# Fitting two helices against an efflux adaptor

How does a binder cover greasy side chains that lie among charges and backbone groups accustomed to water? That is the problem posed by this site on the efflux RND transporter periplasmic adaptor subunit from Prosthecochloris, where short strands and loops mix aromatic, aliphatic and charged residues. Every structure and binding outcome here comes from computation, not experiment.

Target sequence: MNYHILSLLVLFSLSLASCSSDTQSPRSTVSGDVTALPRDAFSVVELSGPTAAGSGAVTVPEDAVFSYAELQGVQVLAPDSILSIRWVRIGQRLPDGRREVQSGLDAGETVLASPQLSLKDGTIITVKQ

Starting minibinder, 74 residues: ANNRYKYYIYQILRKLKKVPKKGKNGKDLFFLKHIEKYLISFEKRVKKSGKPSEADIELLEKIMKVLEKFLKDD

Backbone model:
């Protein structure tokens, strides 16, 4: 149903692999692992709508947020397609089932729509159909 | 001169170095490693945005509390 979103994810991944990652980009721990995830495993970080808290906070799907100890986090896909954890400060729950993120994320970043914490740090993520 | 968030970052990094890594389970080691990566990313974002928000400071304080718990459990 959302073919435009799929096309953007594919183009974004290719762009990250060729342009945005730089040749000397330091990867934290490159494991060499590659994992293909379906297109619906990803969500783009979006600004809240004009009627939300009025703060202009970014949002993620509520299911994208996991907890460890007393911290909340999401899994972010870095520009070079490497998966890593990002700690966040969660805010208001919105009527559309998204959650405001008060700290830790910027609009336009890509996160996993649901946590897959079994994936190793430094895993390269590709999109499958 | 009153950049308290840099003090929190410094203290968190010092505490991370004190946490013993031997005998820790994989989830704890994974969590500790990602705190360090988060702090590096945090500084880059603050340089880009110019200042930390109140939510940014609250998150750093929560990270410090979690690390203090890890140090007490050693």

The binder's helix 2 lies along target Tyr68, Ile85 and Trp87, while helix 3 meets target Leu71, Val88, Arg89 and Ser103. Substitutions are always in the binder, and the partners they touch belong to the target. Each mutant is made from the running best, initially the starting design, and replaces it only by outperforming it.

## Along the two contact helices

The first mutant changes Tyr38 to Leu and Arg45 to Tyr. In helix 2, Tyr38 rests on target Trp87, while Arg45 touches Gly104 near the like-charged Arg86. Basically, the pair pushes predicted binding downward. No reliable bound arrangement emerges, so any benefit from removing the repulsion cannot be separated from the cost of replacing Tyr38.

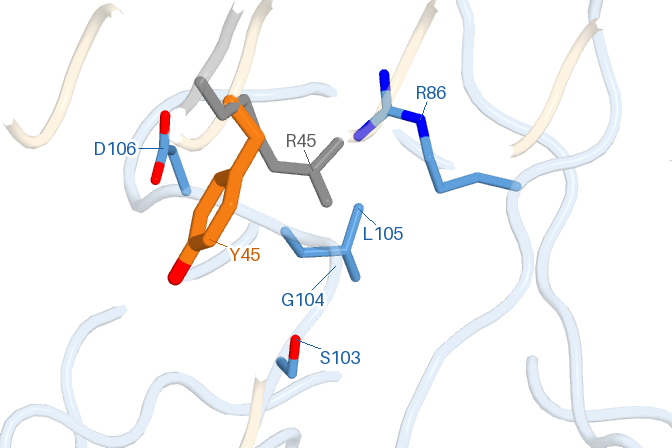
Arg45 to Tyr near target Arg86 and Gly104, with the old side chain gray, the new one orange and target residues blue. Each close-up shows one of several predicted models, with close polar atoms joined by dashes; the text follows the consensus of the predictions, so the two can differ.

Next come Ser41 to Glu and Asp56 to Tyr. Ser41, in helix 2, grazes target Arg86, and Asp56, in helix 3, hydrogen bonds to Ser103. Bearing these substitutions, the binder is predicted to bind less strongly. Its placement becomes uncertain, leaving no evidence that the new acid pairs with Arg86.

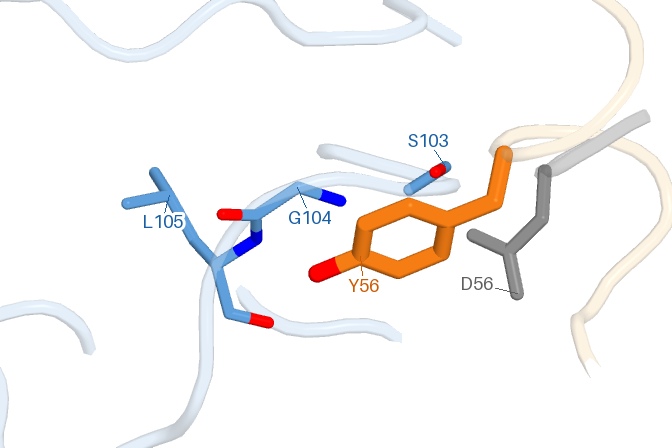
Asp56 to Tyr, overlaid on the earlier pose, near target Ser103 and Gly104.

Further back along helix 2, a mutant changes Lys27 to Tyr and Phe31 to Leu. Lys27 only brushes target Tyr68, whereas Phe31 lies against Tyr68, Leu71 and Trp87. Think of the pair as a downgrade to predicted binding. The model finds no dependable fit, and either substitution could be responsible.

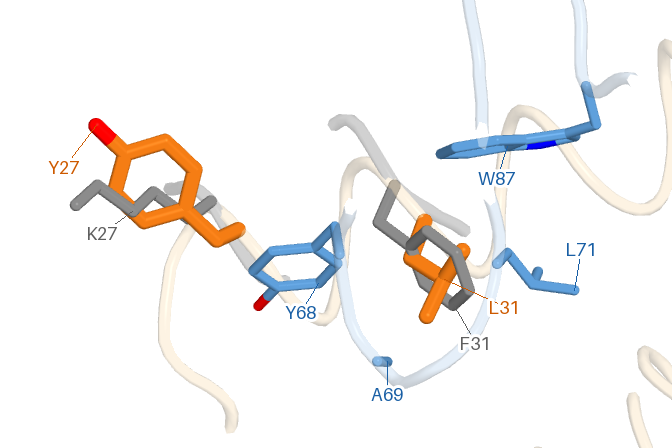
Phe31 to Leu and Lys27 to Tyr near target Tyr68, Leu71 and Trp87.

Ser41 to Glu returns with Asp56 to Arg, again replacing the light touch on target Arg86 and the hydrogen bond to Ser103. If these are engineered in, the target is expected to find the binder a looser partner. The docking is again unresolved. Both Glu41 mutants falter, but both also alter position 56.

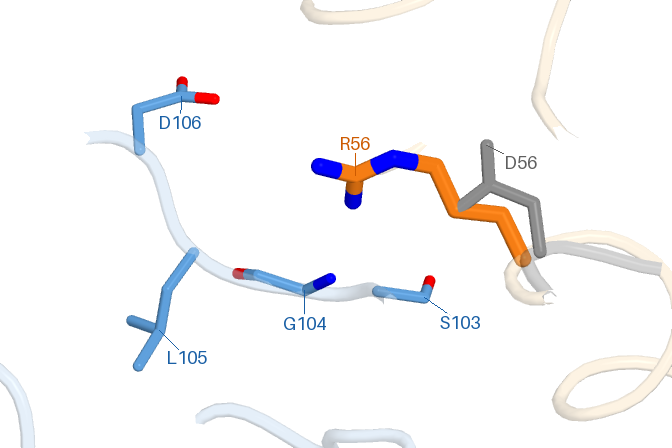
Asp56 to Arg, overlaid on the earlier pose, near target Ser103 and Asp106.

## Helix 3 and the surroundings of target Arg89

The next mutant changes Asp56 to Gln and Lys62 to Gln. Asp56 bonds to target Ser103. Lys62 touches Glu70 and Leu71, hydrogen bonds to Gln72 and the Glu70 backbone, and sits near the positive Arg89. Basically, the two amides push predicted binding downward. No trustworthy complex forms, so neutralizing both charges offers no visible remedy for the repulsion.

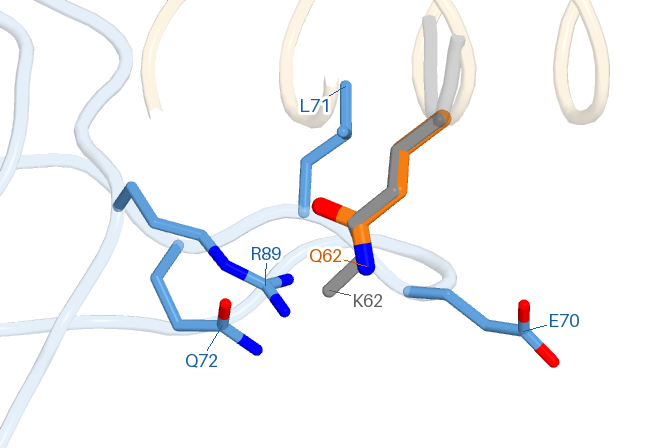
Lys62 to Gln, overlaid on the earlier pose, near target Glu70, Gln72 and Arg89.

Now Lys62 to Glu is made alone, changing the same residue between target Glu70 and Arg89. Bearing this substitution, the binder is predicted to bind more strongly, and it becomes the running best. Glu62 forms a salt bridge with Arg89, and binder Leu59 gains contact with Ser103. Turning repulsion into attraction probably outweighs the lysine's lost hydrogen bonds.

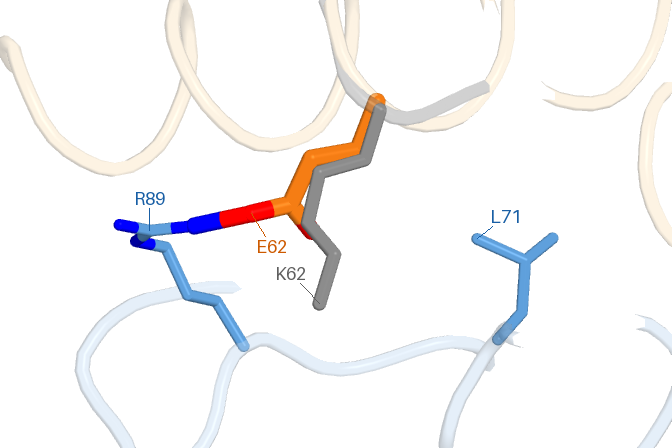
Lys62 to Glu beside target Leu71 and Arg89, with the old binder overlaid on the new pose.

Glu62 to Tyr then puts a ring in place of the acid that pairs with target Arg89. Think of it as a large downgrade to predicted binding. The binder no longer settles convincingly on the target. With a lone substitution, the inference is cleaner: this position seems to want negative charge, which Lys, Gln and Tyr all lack.

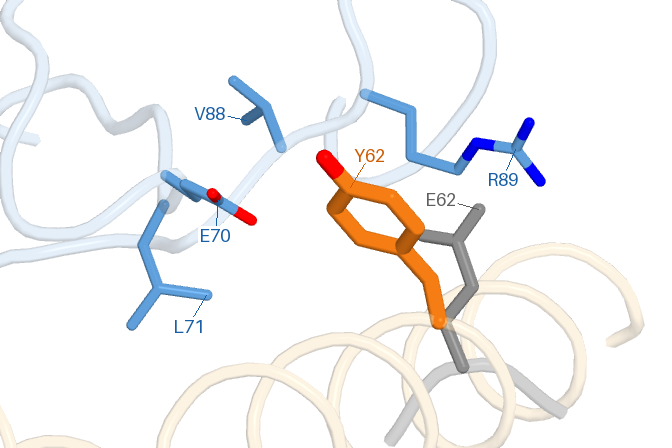
Glu62 to Tyr near target Glu70, Leu71 and Arg89.

## The hydrophobic patch and its margins

In helix 2, a mutant changes Phe31 to Trp and Lys33 to Glu. Phe31 now touches target Tyr68, Ala69 and Trp87, and Lys33 forms a salt bridge with Asp121. If both are engineered in, the target is expected to find a looser partner. The binder shifts, with Trp31 hydrogen bonding to Tyr68 and touching Leu71 and Trp87, while Glu33 has no lasting partner. The lost bridge or the bulkier ring may be the cost.

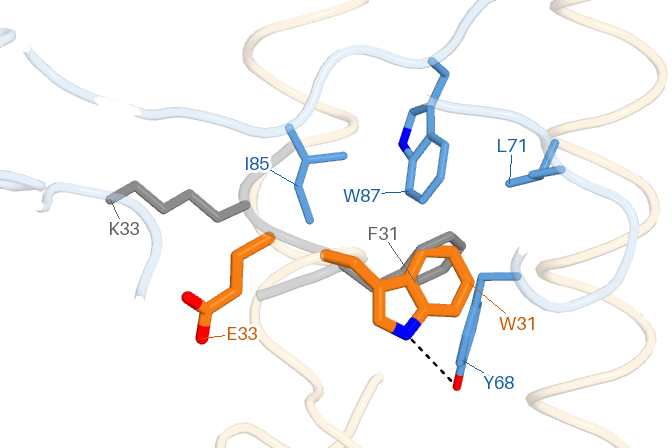
Phe31 to Trp and Lys33 to Glu, with target Tyr68 and Trp87 and the old binder overlaid on the new pose.

The next substitutions are Leu13 to Ile and Glu58 to Tyr. Leu13, in helix 1, has no regular target contact, while Glu58, in helix 3, forms a salt bridge with Arg89. Basically, they push predicted binding downward. Ile13 reaches target Leu9 and Phe12, and binder Leu59 trades Ser103 for Trp87. Tyr58 still touches Arg89 but cannot pair with its charge, plausibly the main loss.

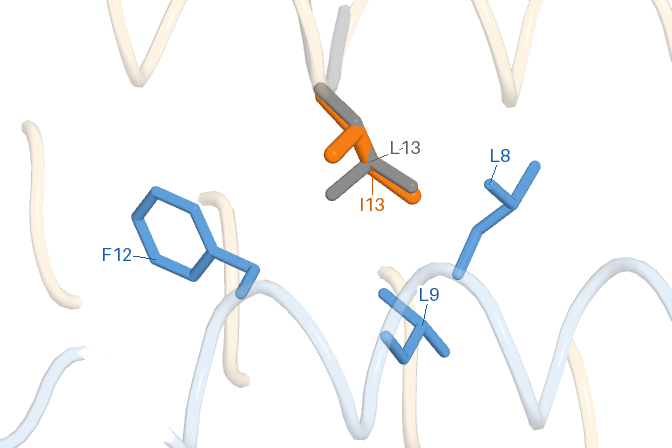
Leu13 to Ile near target Leu9 and Phe12, with the old binder overlaid on the new pose.

Lys17 to Ala comes with Asp56 to Glu. Lys17, in helix 1, makes no sustained target contact, and Asp56 bonds to Ser103. Bearing these substitutions, the binder is predicted to bind less strongly. Its position becomes ambiguous, and the contacts do not explain why such modest changes matter.

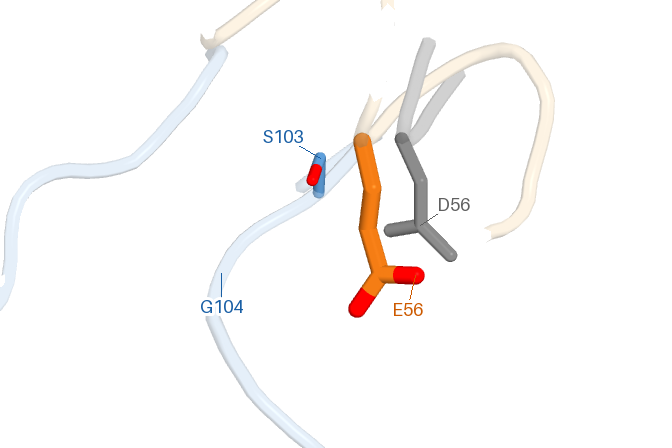
Asp56 to Glu near target Ser103 and Gly104.

Another mutant combines His34 to Tyr, Ile40 to Thr and Ile63 to Leu. His34 touches target Ile85, Trp87 and Asp121, with a backbone hydrogen bond to Trp87. Ile40 stays off the target, and Ile63 touches Leu71. Think of the trio as a downgrade to predicted binding. Tyr34 bonds to Asp121 instead, Thr40 remains unengaged, and Leu63 adds contact with Trp87 while binder Tyr38 loses it. Less favorable packing around that ring is one possible cause.

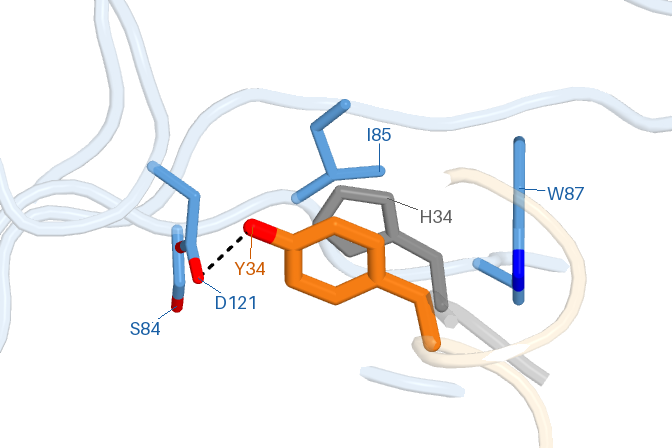
His34 to Tyr among target Ser84, Ile85, Trp87 and Asp121.

Lys17 to Pro and Asp56 to Phe revisit the helix 1 lysine with no stable partner and the aspartate bonded to target Ser103. If these are engineered in, the target is expected to find a much looser partner. No credible docking remains. Proline may disrupt the helix, and phenylalanine cannot keep the side-chain hydrogen bond, but their effects are inseparable here.

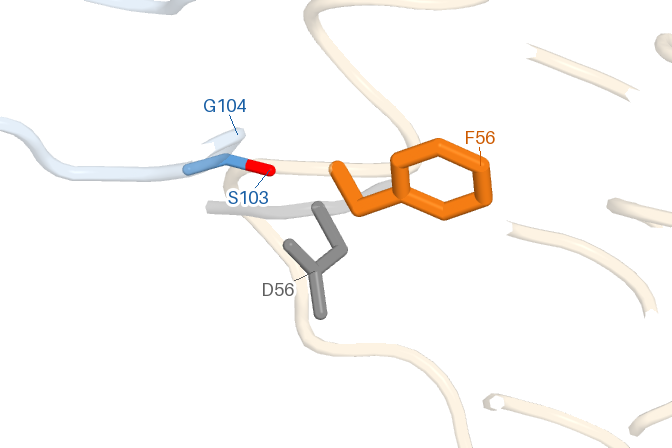
Asp56 to Phe near target Ser103 and Gly104.

## The target strand from Ile85 to Trp87

The next mutant changes Tyr38 to Asn and Ser41 to Tyr. Tyr38 leans on target Trp87, and Ser41 scarcely reaches Arg86. Basically, the pair pushes predicted binding sharply upward, giving a new running best. The binder repositions. Asn38 touches Arg86 and Trp87 and hydrogen bonds to the Trp87 backbone. Tyr41 spreads over Arg86 and the Gly104 loop, bonding to Asp106 and the Leu105 backbone. Binder Arg45 also escapes its repulsion with Arg86. The substitutions probably cooperate, one satisfying exposed backbone and the other covering underused surface.

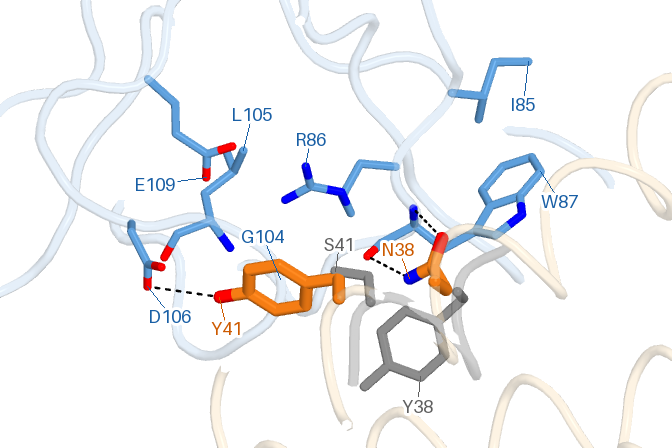
Ser41 to Tyr and Tyr38 to Asn near target Arg86, Trp87, Leu105 and Asp106.

Ile35 to Thr is then paired with Asp56 to Gln. Ile35 just skims target Trp87, and Asp56 bonds to Ser103. Bearing these substitutions, the binder is predicted to bind with about unchanged strength, so the running best stands. In a shifted pose, Thr35 hydrogen bonds to Trp87 and Gln56 keeps the Ser103 bond. Binder Asn38 gains a bond to the Ile85 backbone but stops nestling against Trp87. Gains and losses seem to cancel.

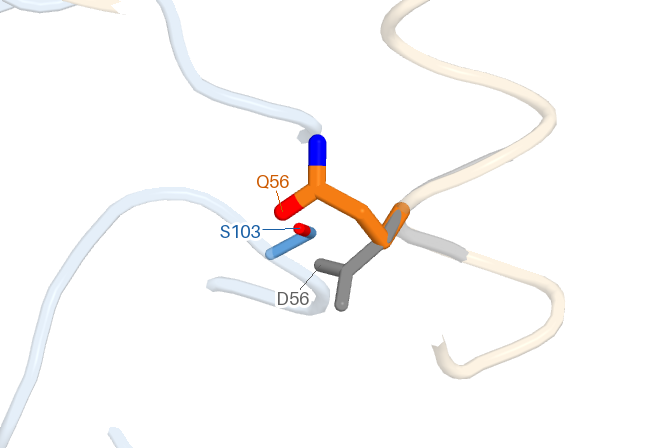
Asp56 to Gln beside target Ser103, with the old binder overlaid on the new pose.

Phe31 to Pro and Asn38 to Ser alter two well-connected residues. Phe31 touches target Phe66, Tyr68, Ile85, Trp87 and Leu117, while Asn38 lies against Arg86 and Trp87 and bonds to the latter's backbone. Think of the pair as a downgrade to predicted binding. Pro31 reaches only Tyr68, and Ser38 keeps the hydrogen bond without the packing. Lost surface, perhaps with helix strain from proline, is the likely reason.

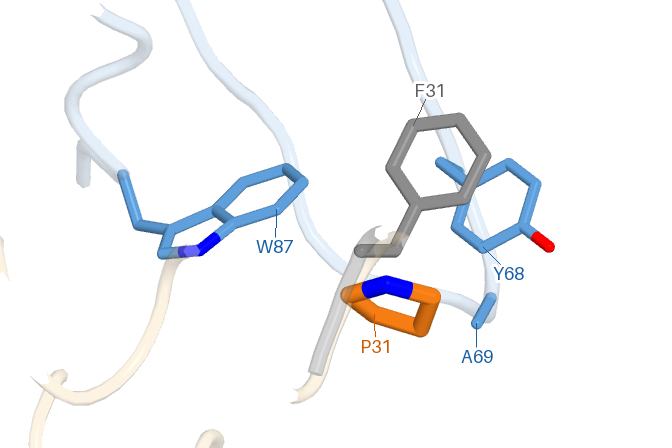
Phe31 to Pro near target Tyr68, Ala69 and Trp87, with the old binder overlaid on the new pose.

The following mutant carries His34 to Leu, Ile35 to Thr and Ala55 to Gly. His34 now touches target Ser84 and Ile85 and bonds to the Ile85 backbone. Ile35 skims Trp87, and Ala55 touches Gln102. If all three are engineered in, the target is expected to find a tighter partner, and this becomes the running best. The pose moves: Leu34 sits against Ile85 and Trp87, Thr35 bonds to Trp87, and Gly55 makes only glancing contact. Binder Asn38 takes over bonding to the Ile85 backbone. Leucine may suit this greasy patch once that backbone has another partner, though no substitution is isolated.

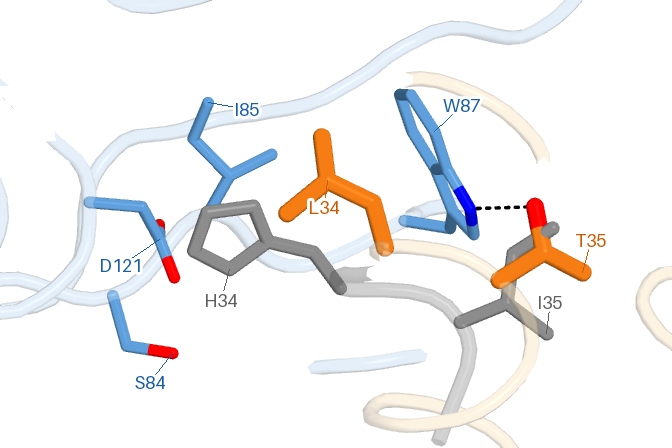
His34 to Leu and Ile35 to Thr near target Ile85, Trp87 and Asp121.

## Around target Leu71 and Gln102

Ile63 to Leu is now made alone, at the helix 3 residue touching target Leu71. Basically, it pushes predicted binding downward. Leu63 keeps Leu71 and adds Trp87, while binder Lys27 loses contact with Tyr68. Both mutants containing Leu63 fare worse, suggesting that isoleucine's shape fits better even though leucine reaches farther.

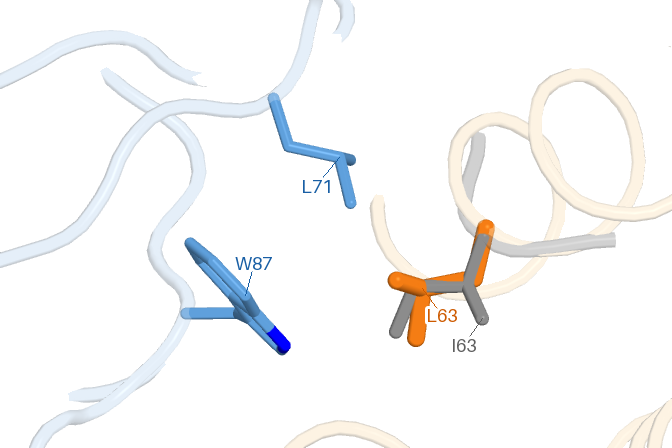
Ile63 to Leu beside target Leu71 and Trp87.

Next are Ser53 to Leu and Glu58 to Asn. Ser53, in a loop, brushes target Gln102, and Glu58 pairs with Arg89. Bearing these substitutions, the binder is predicted to bind less strongly. Leu53 remains peripheral, Asn58 touches Arg89 without a salt bridge, and binder Thr35 loses its bond to Trp87. As with Tyr58, the missing charge is the likeliest explanation.

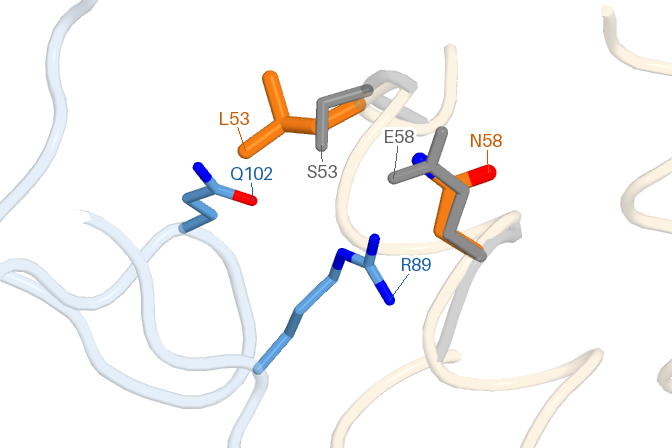
Glu58 to Asn and Ser53 to Leu near target Arg89 and Gln102.

A further mutant combines Phe31 to Leu and Asp56 to Gln. Phe31 now touches target Tyr68, Ala69, Leu71 and Trp87, and Asp56 bonds to Ser103. Think of the pair as an upgrade to predicted binding, and the new running best. Leu31 keeps Tyr68, Ala69 and Trp87, Gln56 only grazes Gln102 and Ser103, and binder Glu62 now rests against Arg89. These contacts do not clearly explain the gain. Both substitutions appeared in earlier losing mutants, so their value probably depends on the surrounding sequence.

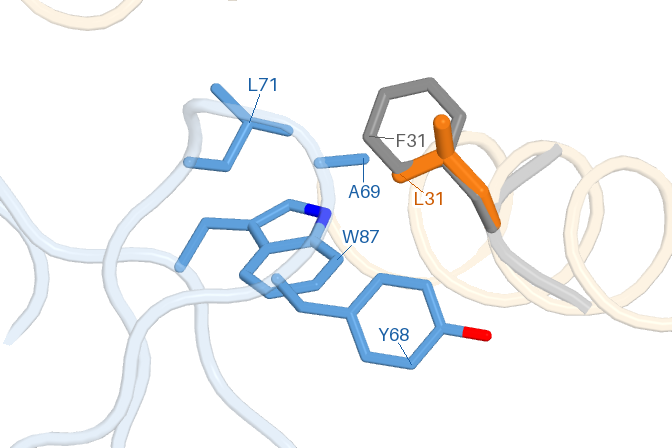
Phe31 to Leu among target Tyr68, Ala69, Leu71 and Trp87.

## The assembled interface

That last mutant is the best overall, with a confidently modelled interface and predicted binding far above the start. It carries Phe31 to Leu, His34 to Leu, Ile35 to Thr, Tyr38 to Asn, Ser41 to Tyr, Ala55 to Gly, Asp56 to Gln and Lys62 to Glu.

Final sequence: ANNRYKYYIYQILRKLKKVPKKGKNGKDLFLLKLTEKNLIYFEKRVKKSGKPSEGQIELLEEIMKVLEKFLKDD

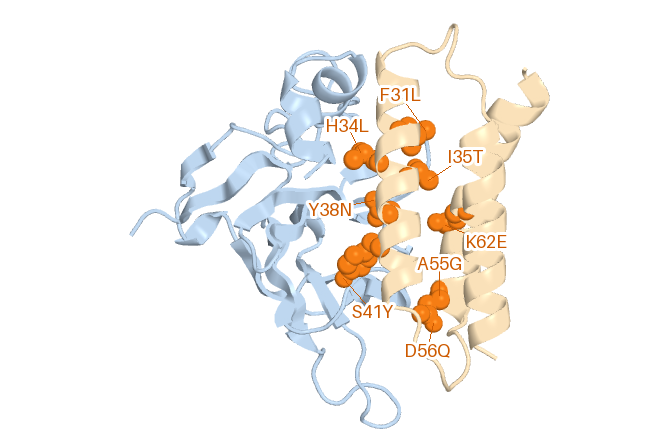
The final complex, with the target pale blue, the binder pale orange and side chains that differ from the start as orange spheres.

The predictions favor hydrophobic cover over target Tyr68, Leu71, Ile85 and Trp87, supplied by binder Phe30, Leu31, Leu34, Leu59, Ile63 and Val66. Beside it, they favor compact polar side chains: Thr35 bonding to Trp87, and Asn38 to the backbone of Ile85 and Trp87. Aromatic residues at binder positions 41 and 42 cover target Arg86. Around the rim, they favor acids at 58 and 62 for target Arg89, while binder Lys37, Arg45 and Lys69 pair with target Asp121, Asp106 and Glu70, respectively.

They disfavor positive or neutral residues in place of the acids facing Arg89, and leucine at 63. Prolines in the helices and aromatic or basic residues at 56 also warrant caution, although those appear only alongside other substitutions.